# Tuning a nanobody against a Bdellovibrionales beta-propeller protein

The nanobody covered a surface made mostly of beta strands, with hydrophobic side chains flanked by polar and charged ones. That surface belongs to a 10-bladed beta-propeller domain-containing protein from a Bdellovibrionales bacterium, and the target sequence may be just one domain of it. All structures and binding effects here were computed, so none should be taken as an experimental result.

Target sequence: MKTLVRLALVFFVACVNPNSSAMDSTMAFLKSGQLFIISSSRARSVKTNVTDFQVARGTVAFTSGGGLYLVTDLNTGSFVLVQNGVSSYDVAEGTVAYVKNNDLYVVTDLSAGTSRAVAFSISDYKVGPGAVAYRISDTLGLVSDFSKAVIVQVSLDVDDYEVGDRTIIYRKSGSLYLVTDFSTGASTLIQTNVSDYQMSNRQ

Starting nanobody: EVQLVESGGGLVQTGGSLRLSCTASGSLFNVIKLGWYRQVPGTQYELVAGIYGSGSTKYEDSVKGRFTISRDNAKNTLYLQMNSLKPEDTGMYYCAGMWYVGLSFSWGQGTQVTVSS

Residues are numbered sequentially along each chain, without an antibody numbering scheme. Each design was built on, and compared with, the best sequence up to that point, called the baseline.

## 1. Position 105

The first substitution was F to Y at position 105 in CDR3, where the phenylalanine rested against target A117, V118, A119, F120 and I151. The design was predicted to bind far worse and was dropped. It could not be placed reliably on the target. Tyrosine adds only a hydroxyl, so this nonpolar patch probably lacked either room or a hydrogen-bond partner for it.

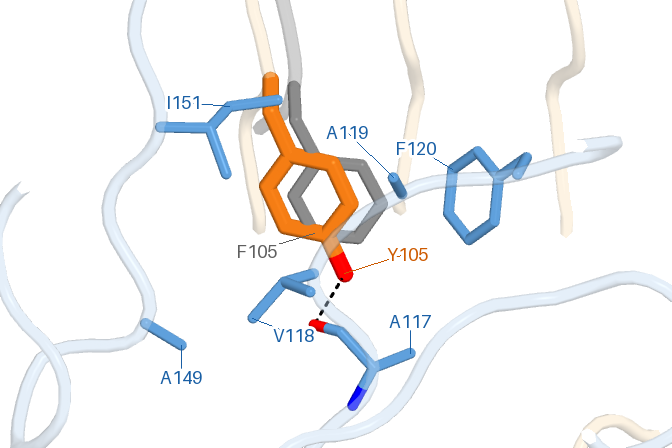
F to Y at position 105, with the old side chain in gray, the new one in orange, and target residues including A117, V118, A119, F120 and I151 in blue. Only one of the repeated predictions is pictured each time, with dashes for its possible hydrogen bonds; only those that persist from model to model count as bonds in the text.

## 2. Positions 32, 33, 52 and 103

This design combined I to W at position 32, K to I at position 33, Y to H at position 52 and L to I at position 103. In CDR1, I32 had touched target I136, while K33 formed a salt bridge with target D103 and leaned on F120. Y52 in CDR2 grazed target S121, and L103 in CDR3 met target Y134, I136, T139 and Q153.

The set was predicted to be very harmful, so the baseline stayed. No dependable binding mode emerged. Isoleucine cannot replace a salt bridge, but the other substitutions could also have been responsible.

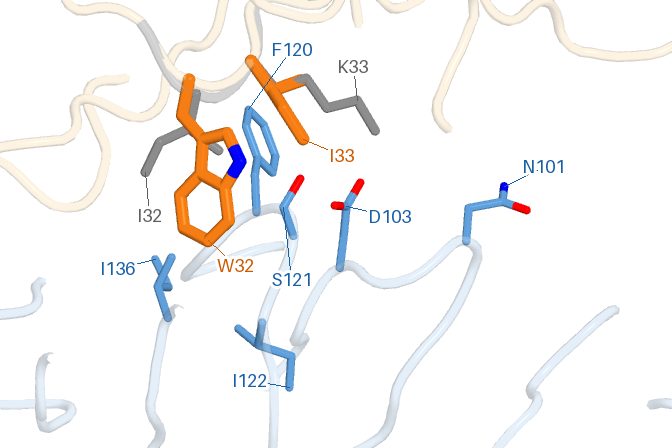
I to W at position 32 and K to I at position 33, laid onto the earlier pose near target D103, F120, S121 and I136.

## 3. Position 96

Next came A to V at position 96, at the base of CDR3, where alanine touched target F120. This was predicted to improve binding and became the baseline. Valine kept that contact, and the nanobody's framework Y37 gained a hydrogen bond to target Y105. The extra methyl groups plausibly filled space beside the F120 ring.

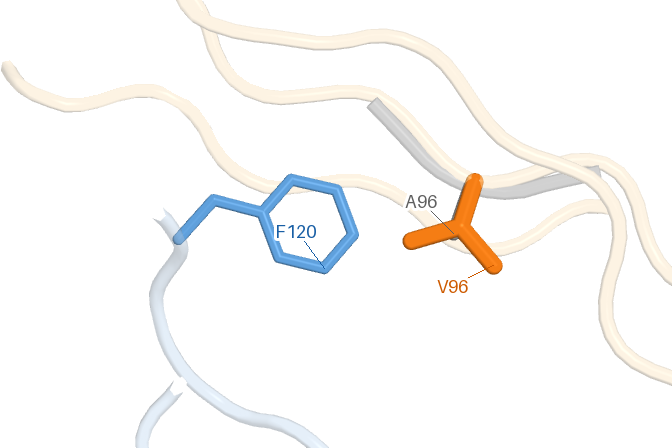
A to V at position 96, beside target F120.

## 4. Position 29

F to S at position 29 changed a CDR1 residue that had no consistent contact with the target. The design underperformed in silico and was not kept. Serine made no lasting contact either, so the interface offered no explanation.

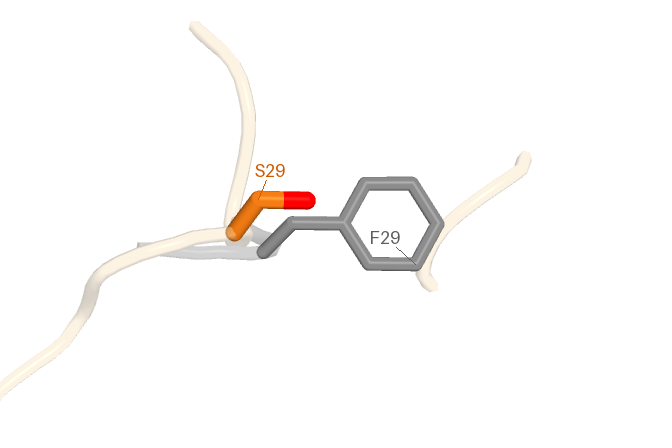
F to S at position 29, with no target residue close enough to draw.

## 5. Positions 58, 102, 103 and 104

Here K to E at position 58 in CDR2 accompanied G to R at position 102, L to F at position 103 and S to I at position 104 in CDR3. K58 and S104 had not steadily engaged the target. The G102 backbone hydrogen-bonded to target Q153, and L103 lay against target Y134, T139 and Q153.

Together they were predicted to be helpful, and all were carried forward. F103 kept the leucine's partners and also reached target I136 and G141. R102 preserved the backbone hydrogen bond, I104 stayed clear of the target, and E58 sat near the like-charged target D103, normally an unfavorable arrangement. The broader aromatic contact was a plausible source of the gain, though this design did not isolate it.

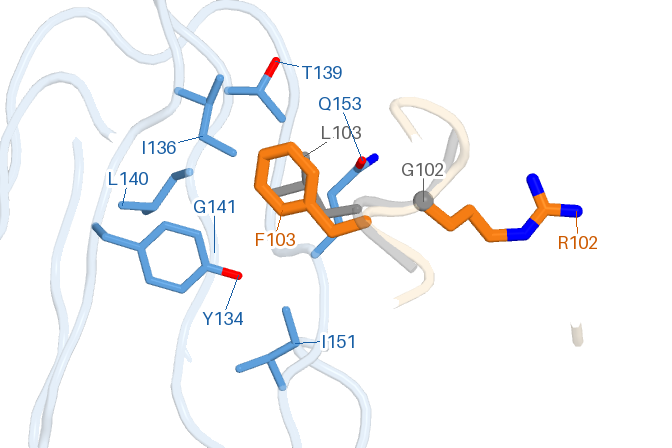
L to F at position 103 and G to R at position 102, near target Y134, I136, T139, G141 and Q153.

## 6. Positions 52, 58, 102 and 105

The substitutions were Y to R at position 52, E to R at position 58, R to H at position 102 and F to Y at position 105. Beforehand, Y52 brushed target S121, E58 neighbored target D103, the R102 backbone bonded to target Q153, and F105 covered target A117 through F120 and I151.

The combination was expected to hurt badly and was discarded. Its placement was too uncertain to interpret. Tyrosine at 105 had caused a large predicted loss alone, so it could have masked any benefit from the others.

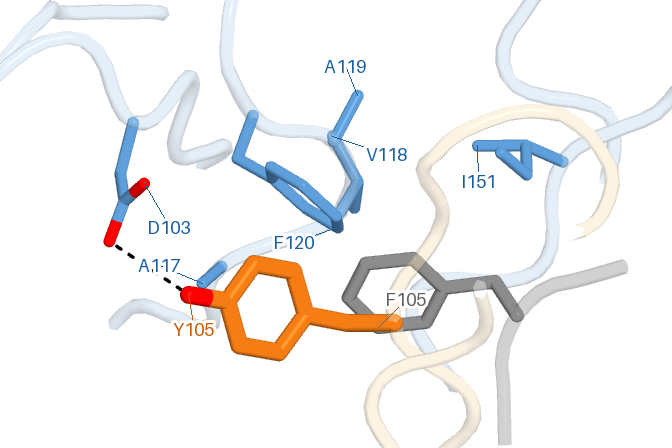
F to Y at position 105, with target D103, A117 through F120 and I151.

## 7. Position 100

Y to K at position 100 replaced a CDR3 residue that only skimmed target Q153. The variant was predicted to bind worse, leaving the baseline unchanged. Lysine made the same marginal contact, so the contacts did not account for the loss.

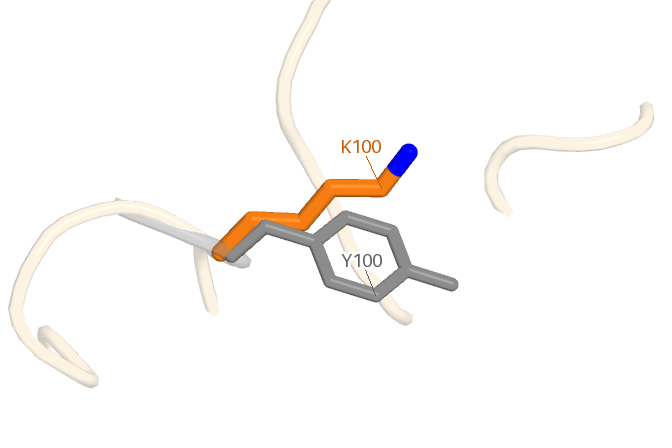
Y to K at position 100, with no target residue near enough to show.

## 8. Position 105

F to L at position 105 put an aliphatic side chain in place of the ring lying on target A117 through F120 and I151. This was predicted to impair binding severely and was not adopted. Leucine still touched target V118, F120 and I151, but lost A117 and A119. Hydrophobicity alone apparently fell short, and the flat ring seemed necessary to span the patch.

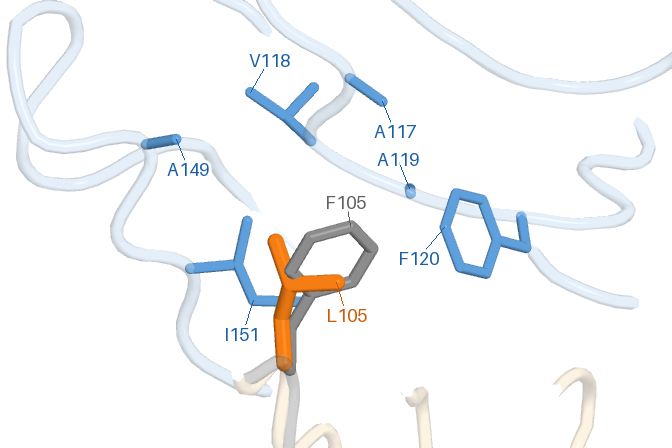
F to L at position 105, against target A117 through F120, A149 and I151.

## 9. Position 103

With F to K at position 103, a charged chain replaced the ring touching target Y134, I136, T139, G141 and Q153. The substitution was predicted to be harmful, and phenylalanine stayed.

The nanobody shifted on the target. K103 now touched target F120, S121 and I136, with a backbone-to-backbone hydrogen bond to F120. In the framework, Q44 gained a bond to the target L81 backbone, and Y45 met target T114 and S115. However, K33 lost both target D103 and F120, and Y37 lost its bond to target Y105. Lysine probably suited the ring's site poorly, and the new contacts apparently did not compensate.

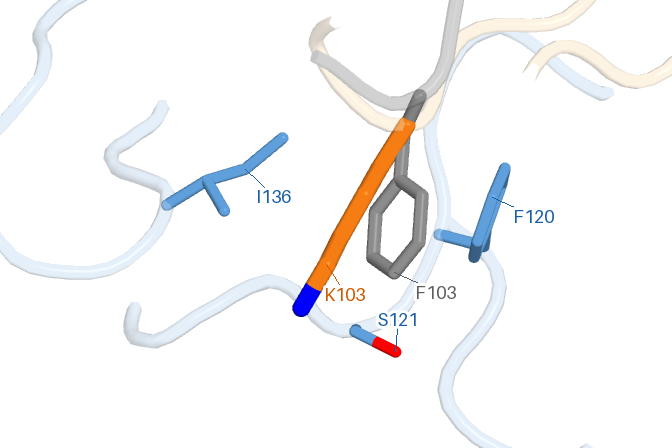
F to K at position 103 near target F120, S121 and I136, with the old binder laid onto the new pose.

## 10. Position 105

F to Y at position 105 was tried alone on the current baseline, whose ring still contacted target A117 through F120 and I151. It underperformed heavily in silico and was set aside. No trustworthy complex emerged, suggesting that the substitutions adopted since design 1 had not made the hydroxyl easier to accommodate.

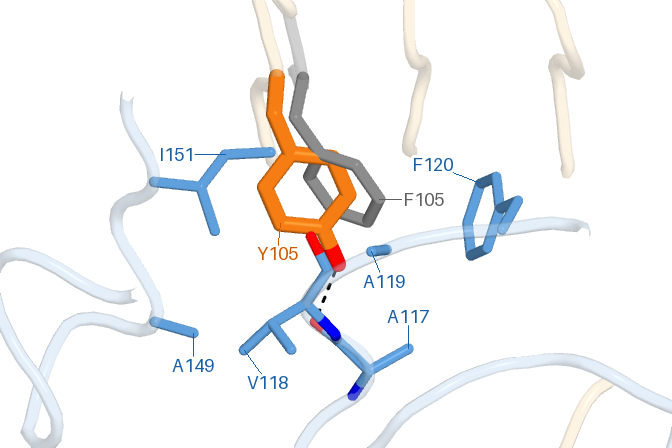
F to Y at position 105, near target A117 through F120, A149 and I151.

## 11. Position 29

F to S at position 29 returned, with the phenylalanine still making no regular target contact. The design outperformed the baseline in silico and replaced it. Serine remained off the interface, and framework Q44 lost a hydrogen bond to target S115, which did not explain a gain. Because the same substitution went the other way in design 4, its effect may have depended on the surrounding sequence or on variability in the predictions.

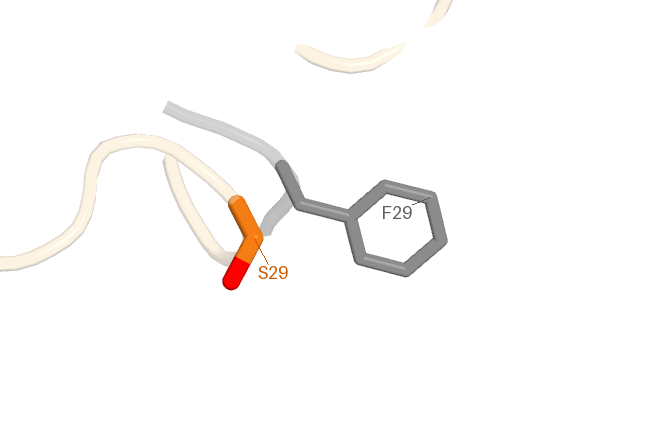
F to S at position 29, too far from the target for any of its residues to appear.

## 12. Positions 33, 96, 102 and 105

This design joined K to S at position 33, V to A at position 96, R to F at position 102 and F to L at position 105. K33 had paired with target D103, and K33, V96 and F105 all touched target F120. F105 also covered the rest of its usual patch, while the R102 backbone bonded to target Q153.

Binding was predicted to be much worse, and none was retained. The nanobody had no convincing placement. Shrinking several side chains around target F120 was a likely cause, although the blame could not be divided.

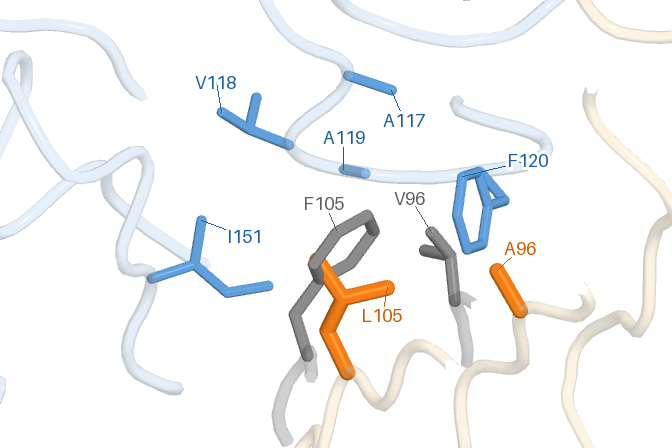
F to L at position 105 and V to A at position 96, with target A117 through F120 and I151.

## 13. Position 105

F to Y at position 105 was then made with S29 present, altering the same ring against target A117 through F120 and I151. It was expected to hurt greatly, so the baseline held. The binding mode was again unresolved, consistent with a hydroxyl that fitted poorly in every background tried.

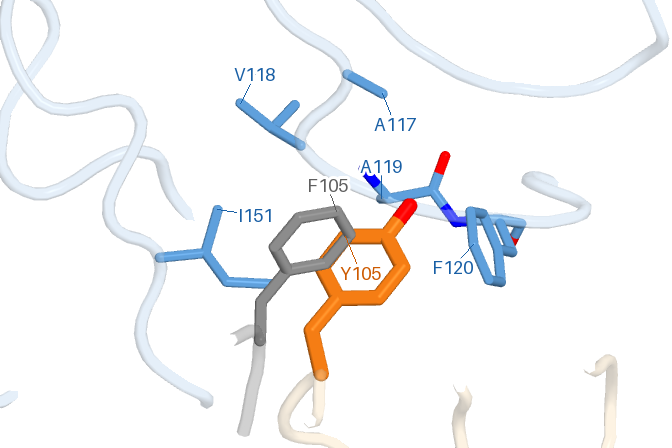
F to Y at position 105, beside target A117 through F120 and I151.

## 14. Position 33

K to D at position 33 reversed the charge of the residue that paired with target D103 and leaned on F120. The reversal was predicted to be strongly harmful and was rejected. No reliable complex was obtained. Aspartate would be expected to repel target D103, and it lacks lysine's long hydrocarbon stretch for contacting F120. Designs 2 and 12 also removed this lysine, but only this one isolated the position.

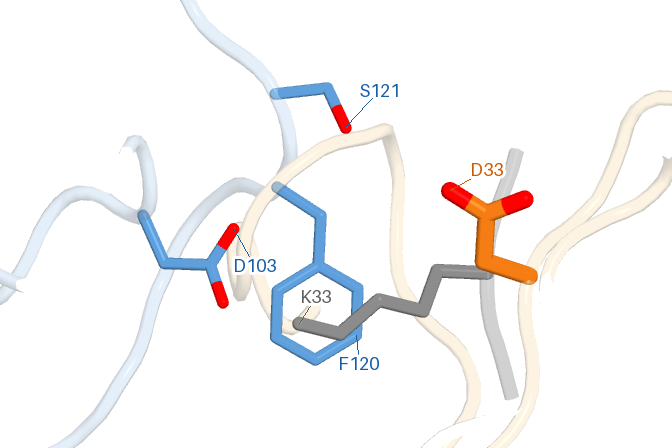
K to D at position 33, laid onto the earlier pose near target D103, F120 and S121.

## 15. Position 105

F to W at position 105 enlarged the ring that sat on target A117 through F120 and I151. Tryptophan was predicted to impair binding sharply and was not carried forward. It yielded no credible placement. Together with tyrosine and leucine, this suggested a site closely matched to phenylalanine's size and shape.

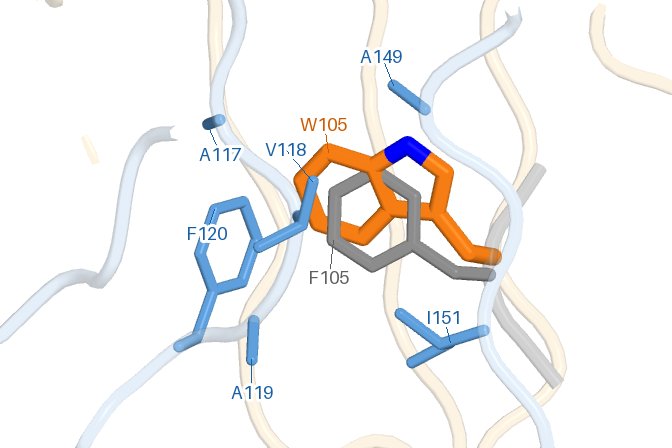
F to W at position 105, among target A117 through F120, A149 and I151.

## What this target wants from a binder

Design 11 was the best overall, with a confidently modelled interface and far better predicted binding than the start. It carried S29, E58, V96, R102, F103 and I104.

Final nanobody: EVQLVESGGGLVQTGGSLRLSCTASGSLSNVIKLGWYRQVPGTQYELVAGIYGSGSTEYEDSVKGRFTISRDNAKNTLYLQMNSLKPEDTGMYYCVGMWYVRFIFSWGQGTQVTVSS

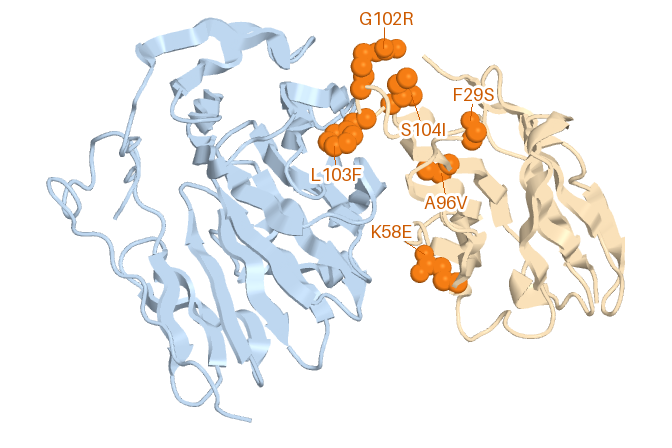
The whole final complex, with the target in pale blue, the binder in pale orange and side chains that differ from the start as orange spheres.

The predictions favored close nonpolar packing around target F120, which the nanobody's I32, K33, Y37, V96, M98 and F105 all touched. Position 105 was best served by phenylalanine, position 96 by valine over alanine, and position 33 by a long, positive side chain that could reach target D103. A hydrophobic residue at 103 suited the patch around target Y134 and I136, with phenylalanine present in the best design.

Around that core, the nanobody's backbone at 102 bonded to target Q153. Framework residues contributed too: Y37 bonded to target Y105, Q44 bonded to the backbone of target V82 and G113, and W107 rested on target R116. The individual value of S29, E58, I104 and the arginine side chain at 102 remained uncertain.

The predictions argued against tyrosine, leucine or tryptophan at 105, an acidic residue at 33, and lysine at 100 or 103.